# A helical minibinder against a BrnT family toxin

The starting design is an 86-residue, three-helix minibinder set against a BrnT family toxin from Planktothricoides. All structures and binding outcomes described here are computed, not measured.

Target sequence: MQLRFEWHEEKAENNLKKHGISFEEAKTVFNDPLSITIADSQHSDNEDRYIDIGRSSQGQLLVVVYTERQANIRIISCRKATKTERKIYEQS

Starting design: MDEERYIERLMELLNKARILLAILEMRDESEEVKELKKSVKELIRKVKDMIKPAIGNFDPEEIWELRRNARRSARELEEILEAEAQ

A model of the two together, with the target as the first chain:
């Protein structure tokens, strides 16, 4: 089964301007076998919303916010991990 | 056990160990809790070291599927533990 990624193009452009990270890079985080996934129930009224801390294909440690929609992953935002988040990823 | 199932089991173990560590981080810091946290962190490190060399036989799409399947088991455990913590 092949997974498909989707996102709102304007959000991708704004994310790139604001954080310097493209959603094309962010989607590669899902290939990191050591990624940490956190369910974000406070923001998930009718959709399962998740936060991944993982390494991109370029070696950056990213925080990616996304939802799962049937067979698709909708990327909402991404940014570089803070020093605290990097410590969590490395220690767990 | 085949290679795919082996890695799925390692990822399941990693996810469960991470949940246990999170629970221990919420506890009062007794000497027993400190020792358990240290042991769980060492287990996590060893499991990561076992996954890294074995994952190279899989393409990125296969890695996501393995990771997602392993996550489903850990998510269920997390939900049960959160419900009991209330």
């Amino acid at each position: 089964m092949q997974l498909r990624f989707e996102w709102h193009e304007e959000k991708a452009e704004n994310n790139l301007k604001k954080h310097g990270i493209s959603f094309e890079e962010a989607k590669t985080v899902f290939n990191d076998p050591l990624s940490i996934t956190i369910a974000d129930s406070q923001h998930s009224d009718n959709e399962d919303r998740y936060i991944d801390i993982g390494r991109s294909s370029q070696g950056q440690l990213l925080v990616v916010v996304y939802t799962e929609r049937q067979a698709n992953i909708r990327i909402i935002s991404c940014r570089k991990a803070t020093k605290t988040e990097r410590k969590i990823y490395e220690q767990s | 056990m085949d290679e795919e199932r082996y890695i799925e089991r390692l990822m399941e173990l990693l996810n469960k160990a991470r949940i246990l560590l999170a629970i221990l981080e919420m506890r009062d810091e007794s000497e027993e809790v400190k020792e358990l946290k240290k042991s769980v962190k060492e287990l996590i490190r060893k499991v990561k070291d076992m996954i890294k060399p074995a994952i190279g036989n899989f393409d990125p799409e296969e890695i996501w599927e393995l990771r997602r399947n392993a996550r489903r088991s850990a998510r269920e455990l997390e939900e049960i533990l959160e419900a009991e913590a209330q």

The binder's helices 1 and 2 cover the target's P33–L34 loop and C-terminal end. Helix 3 runs from the target's N terminus across its strands, resting W64 on the target's L3, F30 and I73 and extending R67, R68 and R71 toward polar groups.

Mutations are always in the binder. Each variant is compared with the parent, the best design so far, and replaces it only if predicted to bind better.

## The target's loop and adjoining strands

R18I/E61D/I63L sharply reduces predicted binding, and no reliable pose emerges. In the parent, R18 hydrogen-bonds to the target backbone at L34, S35 and S92, which an isoleucine side chain cannot do. That loss is a plausible cause, although E61 and I63 also touch the target, at Q2 and at N31 and P33 respectively.

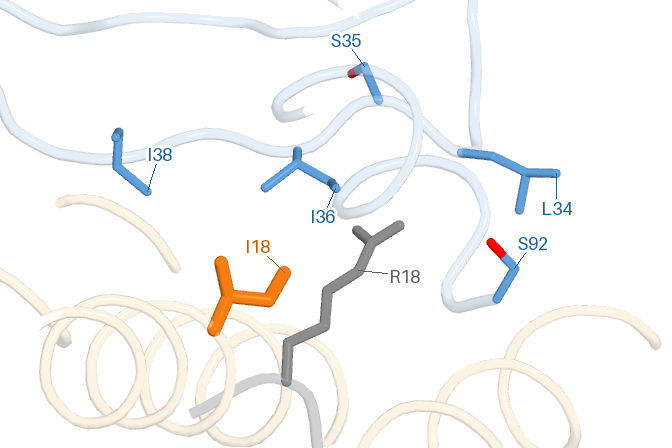
R18I beside the target's L34, S35, I36 and S92, with the old side chain gray, the new one orange and target residues blue. Dashes in these pictures mark polar contacts in a single prediction; the text counts only contacts that most of the models share.

I51L/R71I is strongly disfavored by the calculation, leaving the binder's placement uncertain. Isoleucine cannot reproduce R71's hydrogen bond to the target's Y66 or its salt bridge to the target's E68. Leucine also reshapes the surface that I51 presents to the target's P33 and L34.

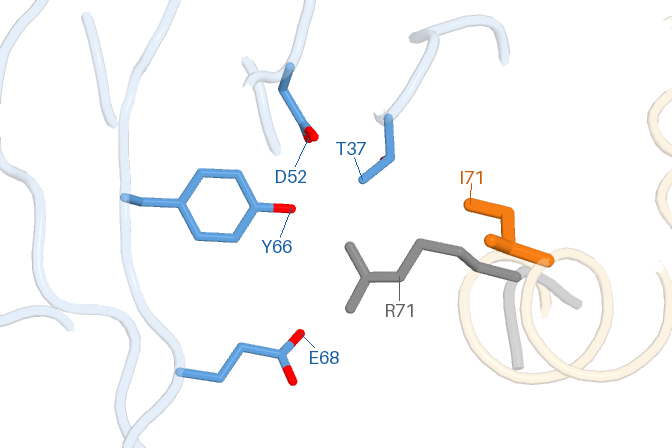
R71I with the target's T37, D52, Y66 and E68.

For M11F/I44V/R67L, the predicted effect is strongly negative, with no dependable pose. R67 hydrogen-bonds to the target's F30 backbone and T37 and pairs with its D52, so leucine may leave polar groups unsatisfied. The other mutations alter packing on the target's P33 and S92.

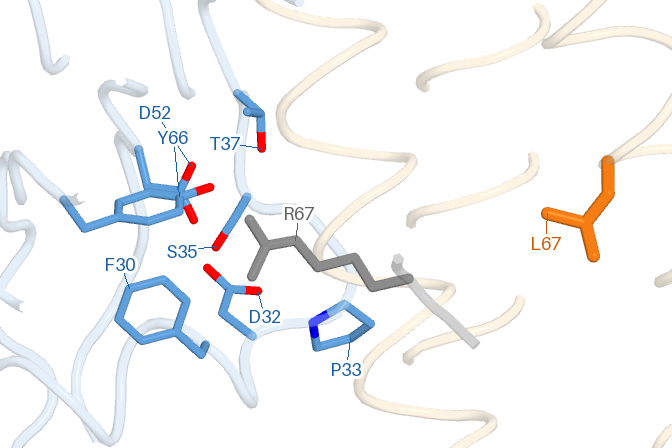
R67L, laid onto the parent's pose, with the target's F30, P33, T37 and D52.

## The target's E68 and N terminus

R18H/R68L/R75Y is expected to be a weaker binder, and its pose is unresolved. Histidine lacks R18's reach toward the target backbone, and leucine cannot form R68's salt bridge to the target's E68. R75 only grazes the target, so the other two mutations are likelier causes.

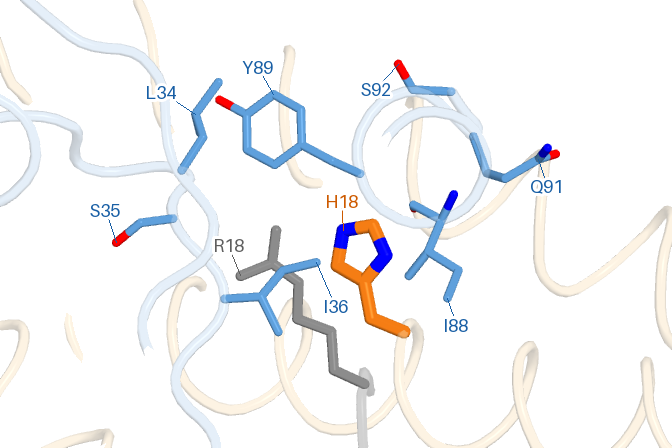
R18H with the target's L34, S35, I36 and S92.

With E65V/R68K, predicted binding is essentially unchanged, and the parent stays. Lysine preserves the positive charge and the salt bridge to the target's E68, while valine gives up only a marginal contact with the target's M1.

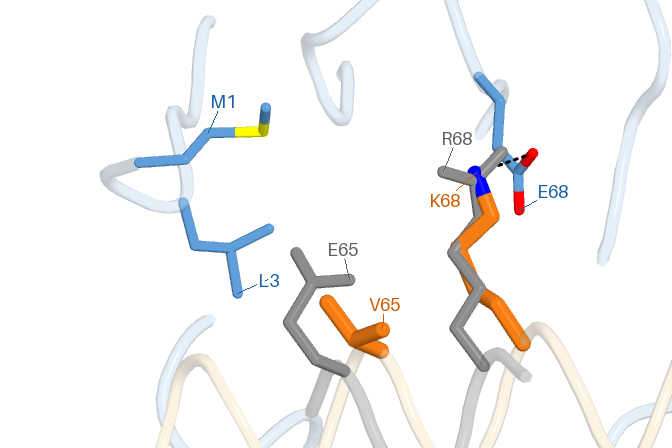
R68K and E65V with the target's M1, L3 and E68.

I44R/I51A/E61F is predicted to diminish binding greatly and yields no credible pose. Arginine brings charge to where I44 meets the target's S92, alanine removes most of the side chain resting on its P33 and L34, and phenylalanine adds bulk beside its Q2. Any of these could be responsible.

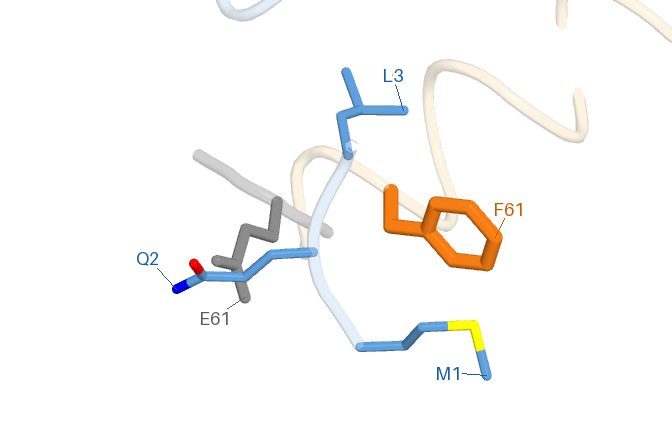
E61F with the target's M1, Q2 and L3.

M11F/K52E/E61D improves predicted binding and becomes the parent. F11 still covers the target's P33, E52 eases away from its L34, and the shorter D61 adds a hydrogen bond to its L3 backbone. Elsewhere, the binder's K41 gains a hydrogen bond to the target's Q91 and R67 bonds to the D32 and P33 backbone, while I63's packing and R18's bond to S92 are lost. M11F and E61D each appeared in a disfavored combination earlier, showing how little a group's outcome says about one member.

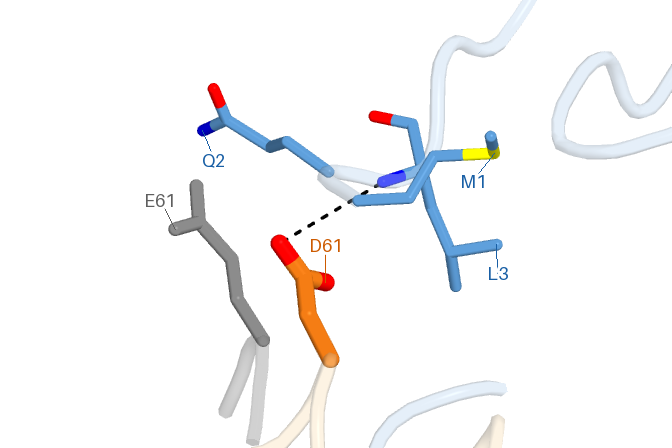
E61D with the target's M1, Q2 and L3.

## The loop, the strands and the target's C terminus

L21K/I55E causes a large drop in predicted binding, and the pose becomes unreliable. Both mutations exchange hydrocarbon for charge. L21 only brushes the target's Q91 and S92, but I55 lies against its P33, whose nonpolar ring probably makes a poor neighbor for glutamate.

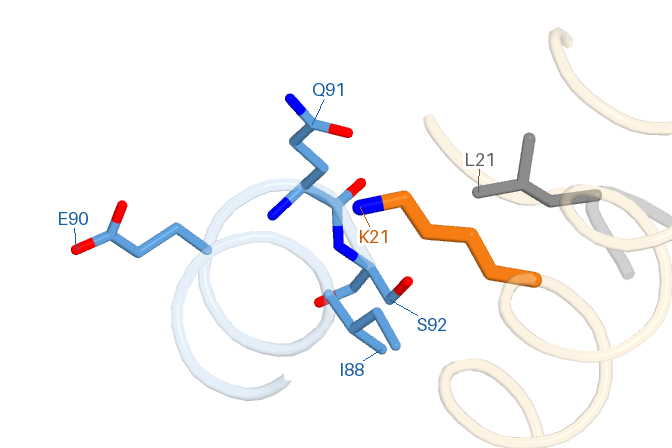
L21K, laid onto the parent's pose, with the target's I88, E90, Q91 and S92.

The calculation strongly disfavors R67Y/R68T/R71N and finds no convincing placement. The parent's R67 hydrogen-bonds along the target's D32–S35 loop, while R68 and R71 both pair with the target's E68. The replacements are all uncharged, so neither salt bridge can survive.

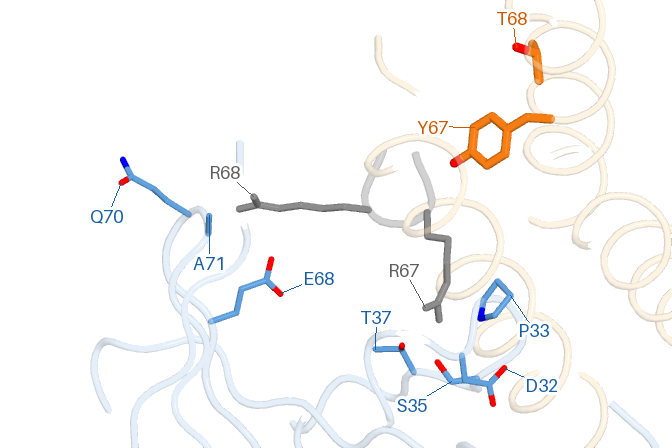
R67Y and R68T, laid onto the parent's pose, with the target's D32, P33, S35 and E68.

K41Y/K48R is expected to be a much weaker binder. Y41 still rests on the target's Q91 but loses lysine's hydrogen bond to it. R48 keeps the contacts with the target's L34 and S92 and adds a bond to its Y89 backbone. With further contacts gained elsewhere, the interface does not readily explain so large a decline.

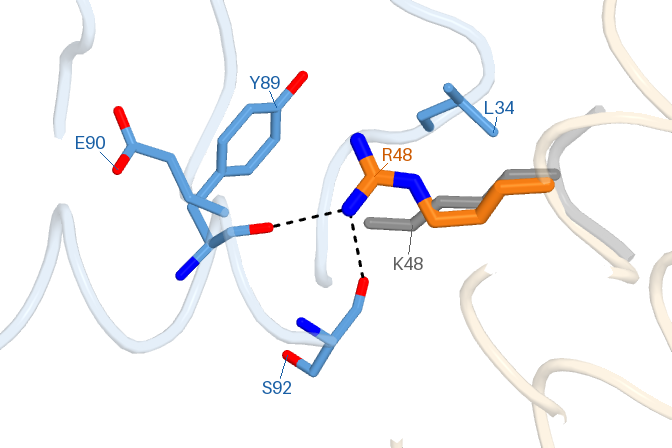
K48R with the target's L34, Y89, E90 and S92.

Predicted binding falls steeply with R18S/K48L/D61E, which has no well-defined pose. Serine is probably too short to replace R18 at the target's L34 and S35 backbone, and leucine cannot make K48's bond to the S92 backbone. Glutamate reverses the shortening that accompanied D61's bond to the target's L3.

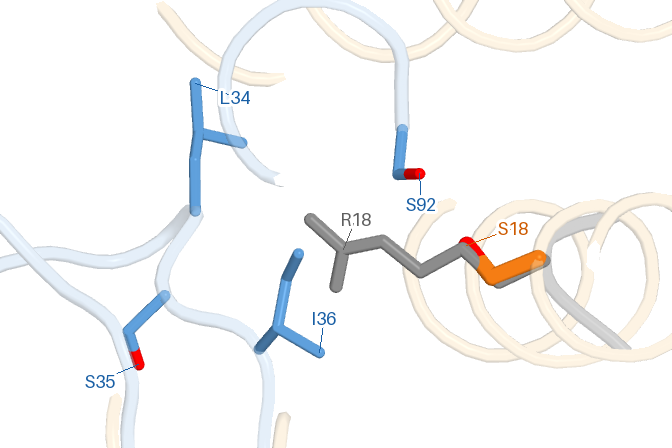
R18S, laid onto the parent's pose, with the target's L34, S35, I36 and S92.

K41N/E52F has a strongly negative predicted effect. The shorter N41 hardly reaches the target's Q91, and F52 finds no stable contact where E52 skimmed its L34. Both replacements of K41 lose the hydrogen bond to Q91, suggesting that it helps this parent, although neither is tested alone.

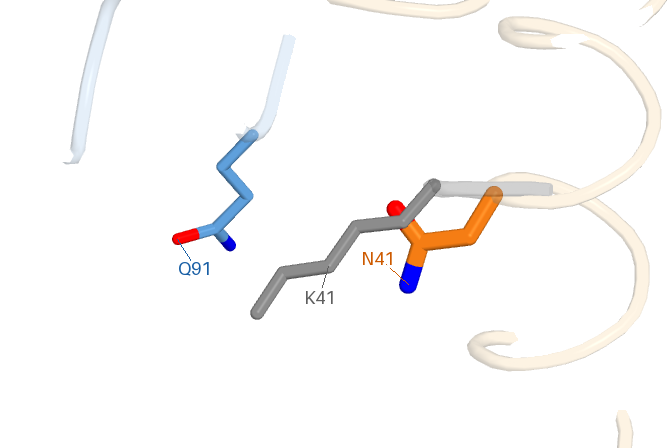
K41N with the target's Q91.

F11I/I44Y/R68V greatly reduces predicted binding, leaving the pose in doubt. Valine removes R68's salt bridge to the target's E68 and its bond to the Q70 backbone. Tyrosine may also crowd the target's S92, while isoleucine offers its P33 less surface than phenylalanine does.

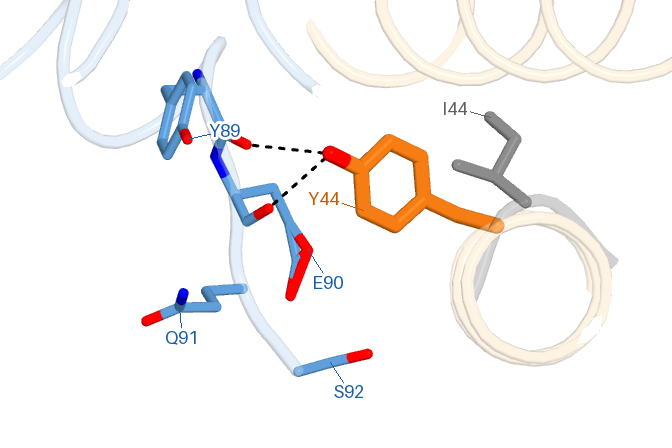
I44Y with the target's Y89, E90, Q91 and S92.

## Along binder helix 3

P60N/D61S is predicted to boost binding and is carried forward. Proline only rests against the target's N31, whereas the amide of N60 also hydrogen-bonds to it. S61 trades the bond to the target's L3 backbone for one to M1 and lies against Q2 and L3. Small polar residues appear to suit this edge, even though the binder's R68 loses its bond to the target's Q70.

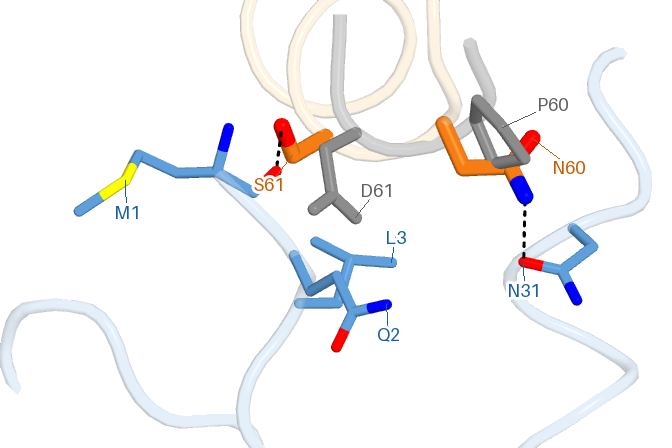
D61S and P60N with the target's M1, Q2, L3 and N31.

L21Y/R68N/R71T is heavily disfavored by the calculation and gives no trustworthy pose. Asparagine and threonine remove both salt bridges to the target's E68, so polarity alone may not substitute for length and charge. The larger Y21, near the target's Q91 and S92, could also contribute.

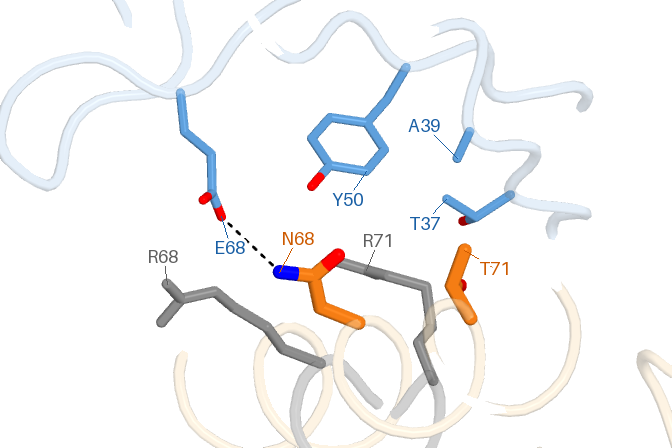
R71T and R68N with the target's T37, A39, Y50 and E68.

For N15E/R68K/R75K, the predicted effect is positive, making it the new parent. K68 retains the salt bridge to the target's E68, and positions 15 and 75 have no lasting target contact before or after. The binder's R71 exchanges its salt bridge for a hydrogen bond to the target's T37, while S61 and I63 gain packing on M1 and P33. Because R68K was part of a neutral variant earlier, the source of the gain is unclear.

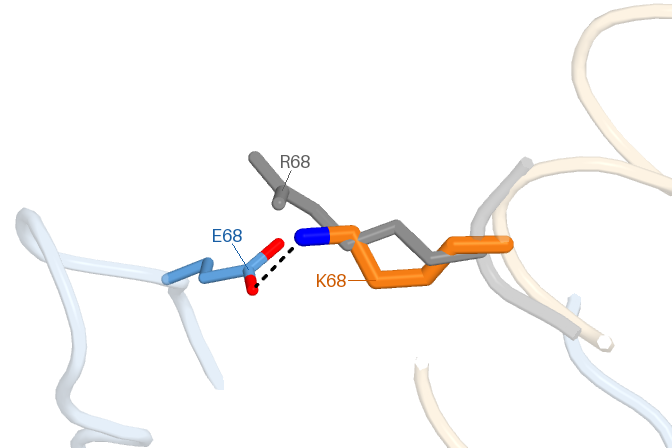
R68K with the target's E68.

I19A/R67Q is favored by the calculation, and both mutations are kept. Q67 preserves hydrogen bonds to the target's D32 and P33 backbone and to S35, though it gives up the S35 backbone bond and packing on P33. The binder's N60 gains bonds to the target's Q2 and L3. This site therefore appears to need hydrogen bonding more than charge. Position 19 makes no stable target contact, but an indirect effect remains possible.

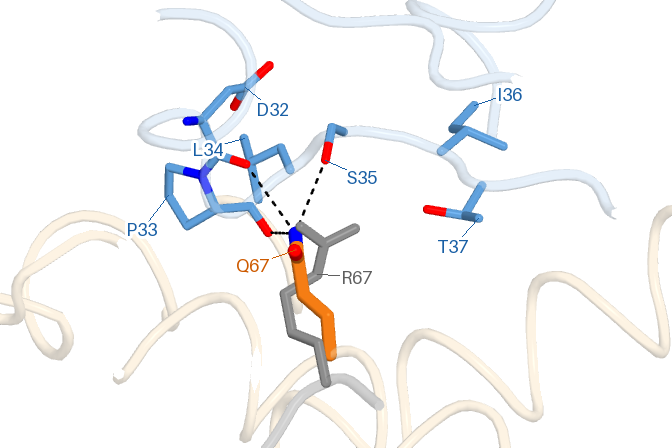
R67Q with the target's D32, P33, L34 and S35.

D28K/E42A/I63V markedly diminishes predicted binding. Positions 28 and 42 stay clear of the target, and V63 still touches its P33. The binder's N60 loses its bonds to the target's Q2 and L3, while Q67 and R71 gain contacts. A small shift of helix 3 or the more positive net charge could be involved, but the contacts do not settle the cause.

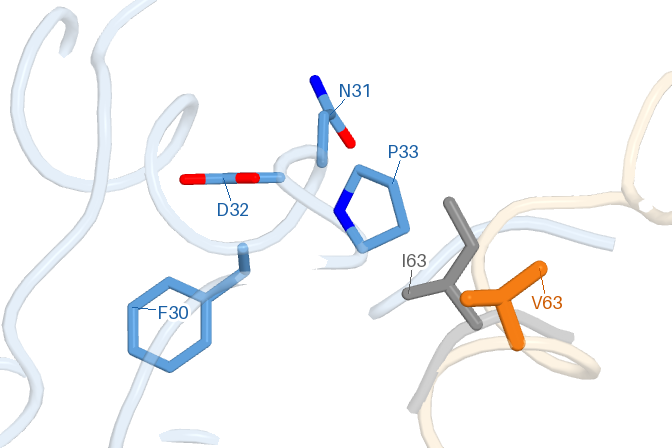
I63V with the target's F30, N31, D32 and P33.

F11H/L21Q/I63L is expected to bind far more weakly, with no reliable pose. F11 and I63 both rest on the target's P33, and the mutations make one more polar and reshape the other. Glutamine also replaces the nonpolar L21, so the effects cannot be separated.

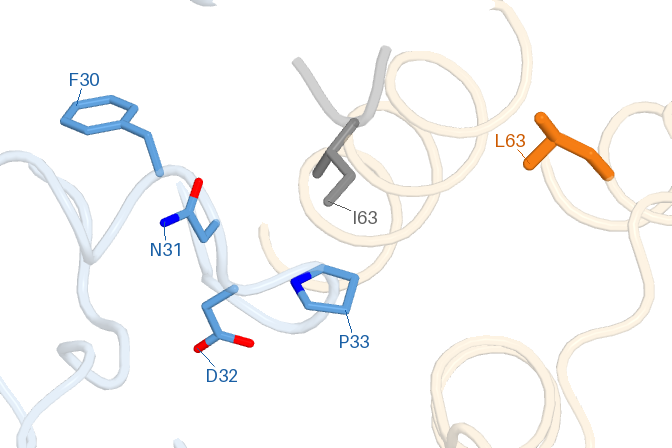
I63L, laid onto the parent's pose, with the target's F30, N31, D32 and P33.

## The interface as a whole

The best design is the I19A/R67Q variant, which carries M11F/N15E/I19A/K52E/P60N/E61S/R67Q/R68K/R75K relative to the start. Its predicted binding is greatly improved, and its interface is modeled with confidence.

Final design: MDEERYIERLFELLEKARALLAILEMRDESEEVKELKKSVKELIRKVKDMIEPAIGNFDNSEIWELQKNARRSAKELEEILEAEAQ

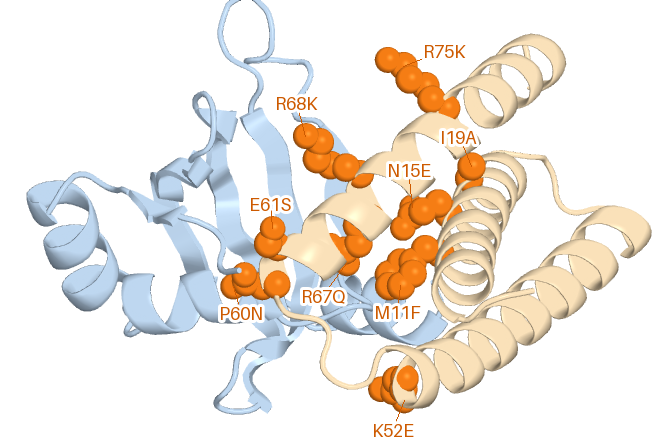
The final complex, with the target pale blue, the binder pale orange and side chains that differ from the start as orange spheres.

The predictions favor nonpolar cover for the target's P33 and L34, supplied by the binder's F11, I51, I55 and I63, with I44 against the target's S92. The binder's W64 rests on the target's L3, F30, Y66 and I73, although no variant tests it.

Around this packing, the predictions favor long hydrogen-bond donors: R18 for the target's L34 and S35 backbone, K48 for its Y89 and S92 backbone, glutamine or arginine at position 67 for its loop, and R71 for its T37. Position 68 suits a positive residue facing the target's E68, and the small polar N60 and S61 suit the target's N terminus and N31.

The calculations argue against adding charge or polarity beside the target's P33, reshaping I51 or I63, replacing K41, stripping the donors at positions 18, 48, 67 and 71, or neutralizing position 68. Every variant combines mutations, so these preferences remain inferences about individual positions.